Scientist: The target is a SiaC family regulatory phosphoprotein domain-containing protein from Bacteroidota.

Target sequence: MGYLKIDATEDSPEVLLDADLSIFQIMGNSTPEDVNQVYKPIIDWLETDGSHLDHCQCKLFFRYLSSSSHHMVFNMLRKLNSMHNRGRKLTIEWAYENIDDDMLRLGLDFSSILEIPFEFSPRN

Starting nanobody, numbered sequentially: QVQLVESGGGLVRTGGSLRLSCAASGSIKLSLSAKWYRQAPGLQREWIATILIVLPSQYASSVEGRFTGSRENEETVYLYLNNLEPEDTAVYYCEVRDYKTKETYWGQGTQVTVSS

Computed backbone of the complex, before any changes:
């Protein structure tokens, strides 16, 4: 089954993944005490039920992202990057609040390290 | 329009140090990560550093521990070259990508020559 939905909490983002519909969306806050609880299910999905994801603009919109989350977000992005490098038509939409220079700069850093194309999308 | 200018090269003895700079001009604010490359005579251009804003910067193994990058502001990136060896002799280039237009900009290069 290529579907995964996780509701947002105050500390963790909403996750909506559907490989059959080419949906990959993560939105909200990421300040959890255990970053593995948030990101391991997503990475495991990319390796199993979601491994056929293709032709997808992967949408990421973090309002807050703890420093421990940086590493796990990078691991998730590296998996998407690997799939892109093997021929999948994947891109990243890195959305950020228009006044959040730090979030934009983090996205720019990720884009500089990875080959997968990024689009930067300011939000009100 | 972004225009990049590298500077700070020169002739230095083995074991010496230099500071290279890469300055953007033309009333544009660059929030982009910068990359440094070098090209020795007769060789291909080689990546040596990616200077990141938030995350730890990355370096090629041939220069790690000797070269350090930093940013002064959104318009100027530095590369500090320490403990230079004759093998570091090359033209050094910076590269910046505009995240809105996807255009890549290179400077003209600055020559570093390390003598014994």
């Amino acid at each position: 089954m290529g579907y995964l939905k996780i509701d947002a909490t105050e500390d963790s983002p909403e996750v909506l993944l559907d490989a059959d519909l080419s949906i990959f969306q993560i939105m909200g806050n990421s300040t959890p005490e255990d970053v593995n609880q948030v990101y391991k299910p997503i990475i495991d999905w990319l390796e199993t039920d979601g491994s056929h994801l293709d032709h997808c603009q992967c949408k990421l919109f973090f309002r807050y992202l703890s420093s421990s989350s940086h590493h796990m977000v990078f691991n998730m992005l590296r998996k998407l990057n690997s799939m892109h490098n093997r021929g999948r038509k994947l891109t990243i939409e890195w959305a950020y609040e228009n006044i959040d220079d730090d979030m934009l700069r983090l996205g720019l850093d990720f884009s500089s390290i990875l080959e997968i194309p990024f689009e930067f999308s300011p939000r009100n | 329009q972004v225009q990049l200018v590298e500077s700070g090269g020169g002739l230095v003895r083995t074991g010496g140090s230099l500071r290279l700079s890469c300055a953007a001009s033309g009333s544009i604010k660059l929030s982009l990560s910068a990359k440094w490359y070098r090209q020795a005579p007769g060789l291909q251009r080689e990546w040596i550093a990616t200077i990141l804003i938030v995350l730890p910067s990355q370096y090629a193994s041939s220069v790690e521990g000797r070269f350090t990058g930093s940013r002064e502001n959104e318009e100027t990136v530095y590369l500090y070259l320490n403990n230079l060896e004759p093998e570091d002799t090359a033209v050094y280039y910076c590269e910046v990508r505009d995240y809105k237009t996807k255009e890549t900009y290179w400077g003209q290069g600055t020559q570093v020559t390390v003598s014994s």

All structures and outcomes here are computed predictions, untested by experiment.

What happens when the nanobody takes the swaps I53→Y and V54→N in CDR2?

Colleague: That mutant is predicted to bind worse. Both positions keep their backbone hydrogen bonds to target D109, and Y53 touches more of the helix. However, N54 gives up valine's packing against target R105 and L106, and binder S33 loses its hydrogen bond to D109. Either loss could contribute.

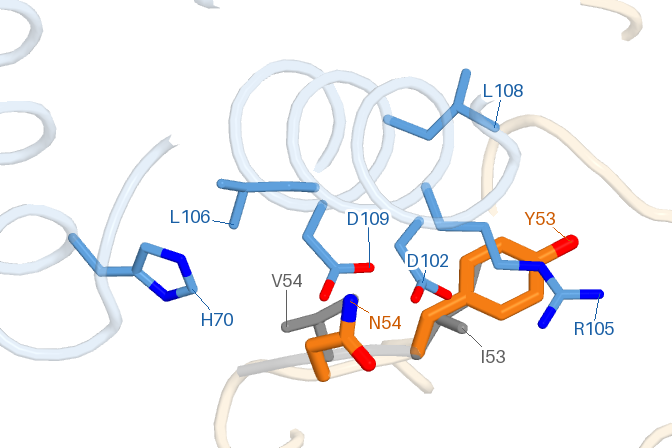
I53→Y and V54→N near target R105, L106 and D109, with old side chains gray, new ones orange and target residues blue. Each close-up shows one of several predicted models, with close polar atoms joined by dashes; only those that persist from model to model count as bonds in the text.

Scientist: What about S33→F in CDR1, with I53→R?

Colleague: The modelled interface deteriorates sharply. F33 rests against target S112 but cannot make serine's hydrogen bonds to it or to D109. R53 brings a positive charge close to target R105, which probably repels it.

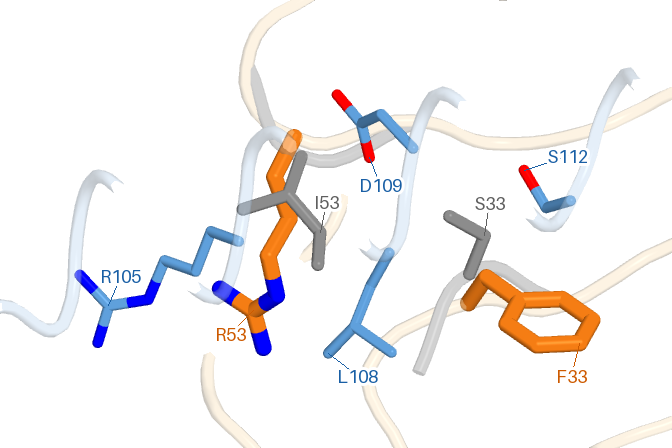
S33→F and I53→R beside target R105, D109 and S112.

Scientist: And L55→R in CDR2, with K102→N in CDR3?

Colleague: It comes out behind in the prediction. L55 lay against target L106, D109 and F110. Arginine reaches target F74 but leaves L106, and its charge may suit this largely hydrophobic patch poorly. N102 loses lysine's salt bridge to target E119 and hydrogen bond to the F118 backbone.

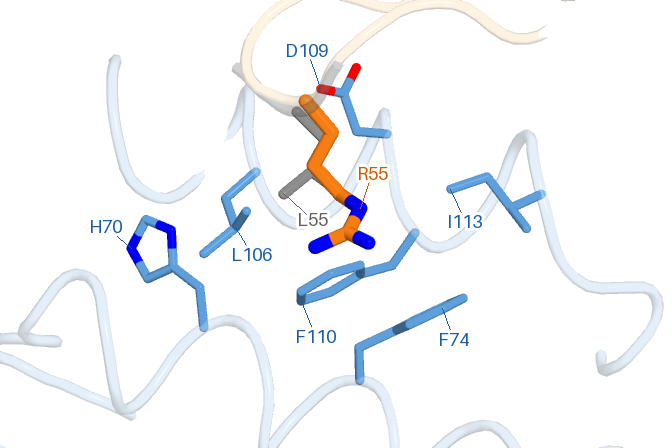
L55→R among target F74, L106, D109 and F110.

Scientist: How does L52→V fare with I53→Y?

Colleague: It is predicted to bind much worse. The shorter valine still meets target D109 and I113, and Y53 keeps isoleucine's contacts. Binder S33 again loses its hydrogen bond to D109, as in the earlier tyrosine mutant, but the contacts hardly explain so large a drop.

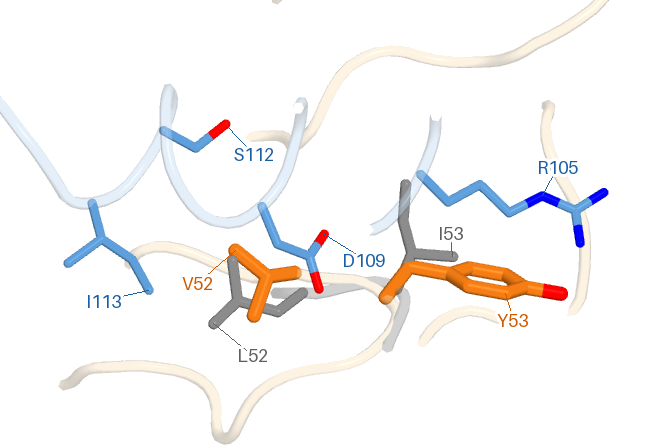
L52→V and I53→Y with target R105, D109 and I113.

Scientist: What do V54→I and S57→N do?

Colleague: The modelled interface improves, and this mutant replaces the starting design as the baseline. Like valine, I54 sits against target R105 and L106, while position 57 has no lasting contact before or after. Isoleucine's extra carbon may fill the space better, though the swaps aren't separated.

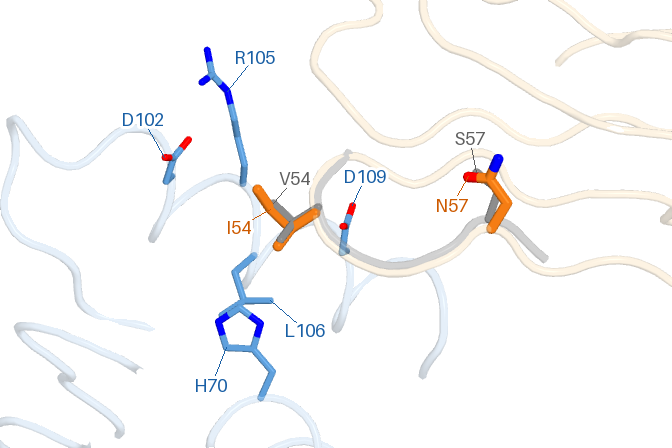
V54→I and S57→N, shown with target R105, L106 and D109.

Scientist: Suppose we combine I53→F and I54→Y?

Colleague: That falls behind the baseline in the prediction. F53 adds packing against target D109, and Y54 gains a hydrogen bond to target D102, but binder L55 loses touch with target L106. Two adjacent large rings may shift the loop enough to outweigh the additions.

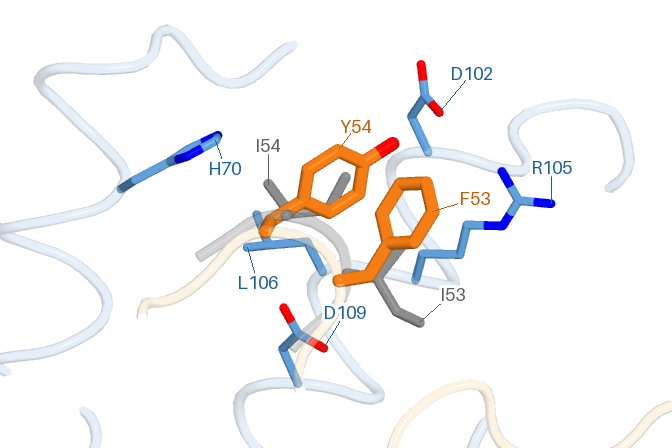
I53→F and I54→Y near target D102, R105, L106 and D109.

Scientist: What about L52→P with L55→S?

Colleague: Predicted binding is far worse. The nanobody cannot be placed reliably, so its new contacts are unknown. The leucines covered target L106, D109, F110 and I113. Plausibly, proline distorts the loop while serine supplies too little hydrophobic surface.

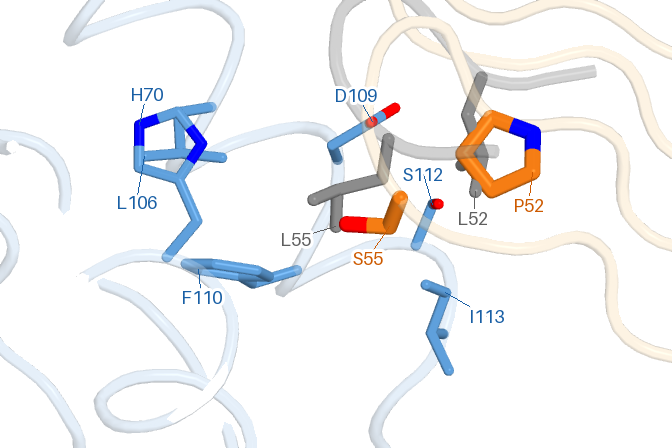
L52→P and L55→S, shown with target L106, D109, F110 and I113.

Scientist: And S33→P with I53→F?

Colleague: This pair comes out ahead in the prediction and joins the baseline. P33 trades serine's hydrogen bonds for packing against target L108 and S112, and binder K35 now leans on S112 too. F53 keeps the same partners as isoleucine. A compact nonpolar ring may suit position 33, although either swap could contribute.

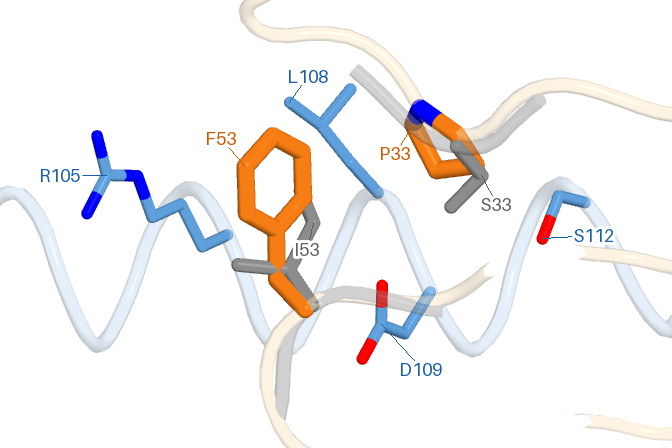
S33→P and I53→F beside target R105, L108, D109 and S112.

Scientist: What if F53→I restores the isoleucine, alongside K102→G?

Colleague: The prediction is about level, so the baseline stays. I53 adds packing against target L108 and D109, while G102 loses the links to target F118 and E119. Either those links and the phenylalanine matter little, or the changes offset each other.

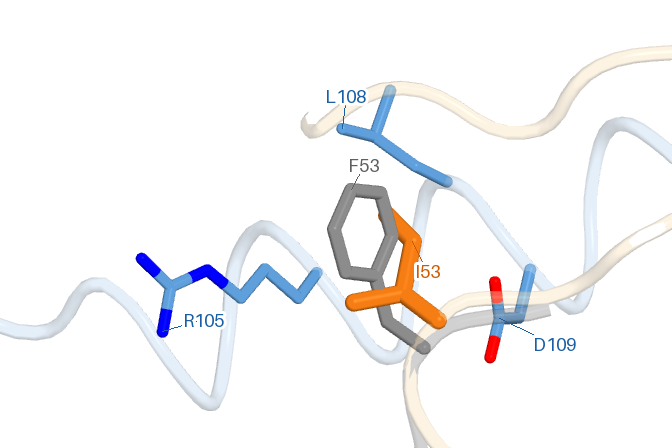
F53→I next to target R105, L108 and D109.

Scientist: How about I28→E and S31→D in CDR1?

Colleague: The mutant is predicted to bind better, and both swaps carry forward. S31 only grazed target L108, whereas D31 forms a salt bridge with target R105. Position 28 makes no persistent contact either way. The new charge pair is the likeliest explanation, though a longer-range effect of E28 remains possible.

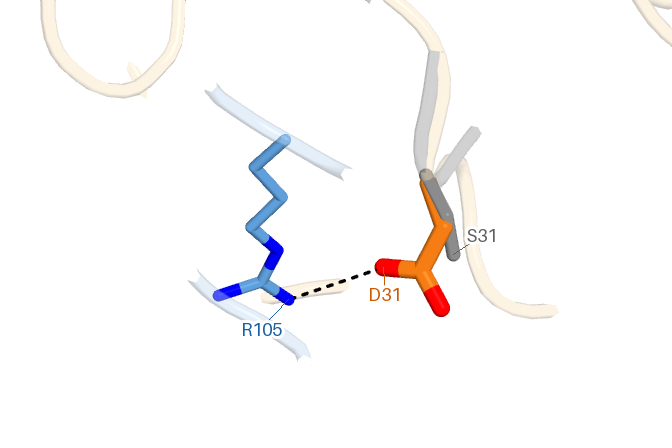
S31→D beside target R105.

Scientist: What comes of F53→L with R97→H?

Colleague: The modelled interface is about as good as before, and neither swap is kept. L53 adds contact with target L108 and D109, but binder I54 slips off target R105, and binder K102 loses its hydrogen bond to target F118. In this background, neither residue at 97 steadily engages the target.

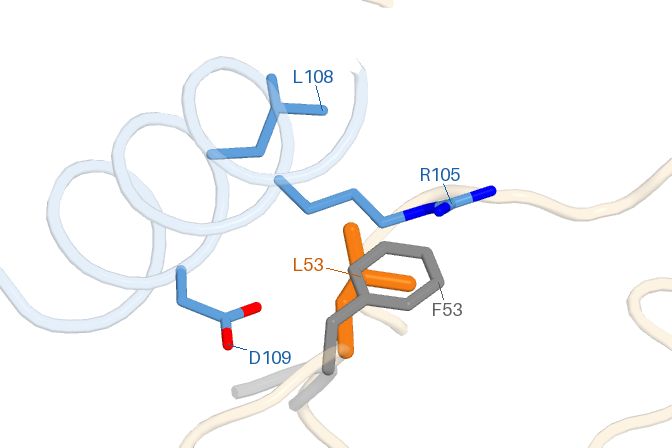
F53→L with target R105, L108 and D109.

Scientist: And L52→I together with L55→P?

Colleague: It comes out far behind in the prediction. I52 retains target D109 and I113, but P55 loses all of leucine's contacts, including the backbone hydrogen bond to D109. Proline has no backbone NH to donate, which makes it the stronger suspect, though I52 may also cost something.

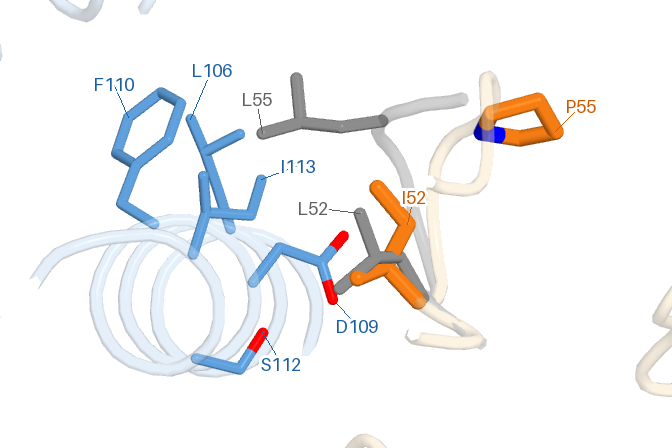
L52→I and L55→P near target L106, D109, F110 and I113.

Scientist: What happens with K35→N and I54→H?

Colleague: Predicted binding is essentially unchanged, so the baseline holds. N35 loses lysine's packing and hydrogen bond at target S112, and binder Q58 leaves target I113. H54 keeps isoleucine's contacts and adds a hydrogen bond to the backbone of target D102, which may compensate.

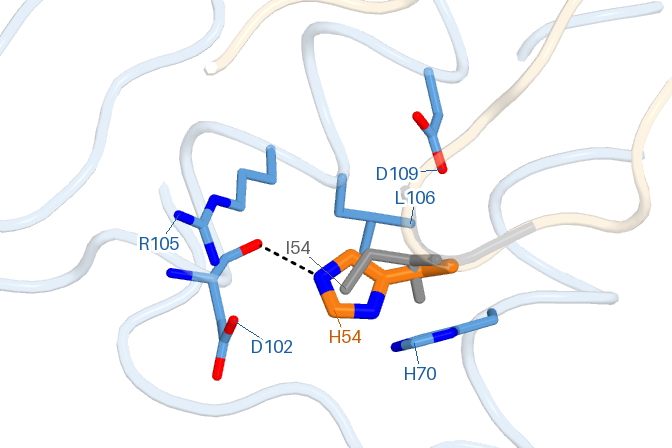
I54→H among target D102, R105, L106 and D109.

Scientist: How does K35→L do with L52→R?

Colleague: The modelled interface deteriorates greatly. L35 lets go of target S112, while R52 hydrogen-bonds to it and still lies against D109 and I113. Binder Q58 loses target I113, and binder K102 its salt bridge. Similar losses were tolerated earlier, so I suspect that a long, charged side chain fits position 52 poorly.

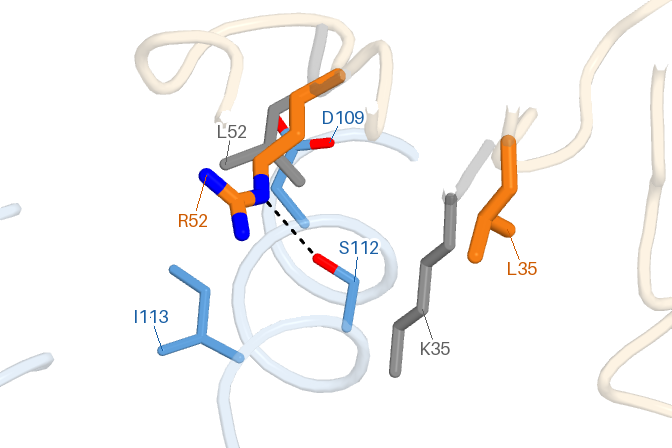
K35→L and L52→R with target D109, S112 and I113.

Scientist: What about F53→M and Q58→T?

Colleague: They roughly tie with the baseline in the prediction and aren't adopted. M53 keeps target R105 and the backbone bond to D109 and also reaches L108, while T58 loses glutamine's contact with target I113. Position 53 seems to accept several hydrophobic shapes.

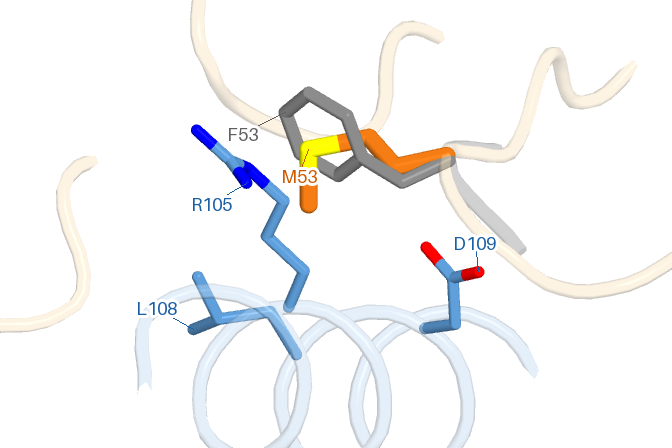
F53→M beside target R105, L108 and D109.

Scientist: And P33→A with T50→V?

Colleague: That mutant is predicted to bind worse. Alanine only brushes target L108 and S112, where proline sat closely, and position 50 remains marginal to the interface. Binder D31 gains contact with L108 and binder E74 a salt bridge to target R105, apparently too little to offset the lost packing.

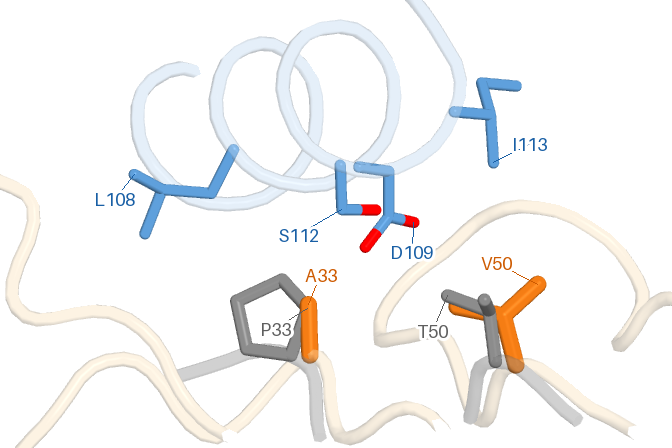
P33→A and T50→V near target L108, S112 and I113.

Scientist: Which design is best overall?

Colleague: The baseline carrying I28→E, S31→D, S33→P, I53→F, V54→I and S57→N. It is predicted to bind far better than the start, with a confidently modelled interface.

Its sequence: QVQLVESGGGLVRTGGSLRLSCAASGSEKLDLPAKWYRQAPGLQREWIATILFILPNQYASSVEGRFTGSRENEETVYLYLNNLEPEDTAVYYCEVRDYKTKETYWGQGTQVTVSS

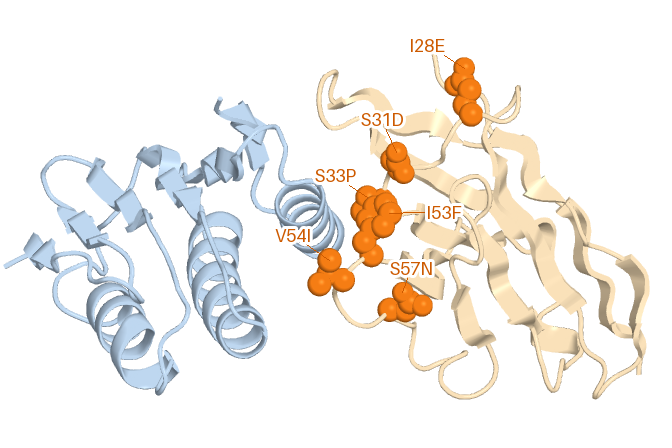
The whole final complex, with the target pale blue, the binder pale orange and side chains that differ from the start as orange spheres.

Scientist: So what does this target want from a binder?

Colleague: The predictions favor a mostly hydrophobic CDR2 along the target's helix, with the backbone of binder positions 53 to 55 hydrogen-bonded to target D109. They favor leucine at 52, against target I113, and at 55, against target L106 and F110. Every mutant replacing either leucine falls behind. Position 53 accepts phenylalanine, isoleucine, leucine or methionine, while 54 suits isoleucine, or perhaps histidine, against target R105 and L106.

Around that core, they favor proline at binder position 33 against target L108 and S112, and aspartate at 31 facing R105. Binder Y99 rests against target L104, L108 and F120 but is never varied, while the contacts of binder K35, Q58 and K102 look more dispensable.

The predictions argue against proline or arginine at 52 or 55, arginine or tyrosine at 53, and asparagine or tyrosine at 54. Because the swaps all come in pairs, each preference for a single residue remains an inference.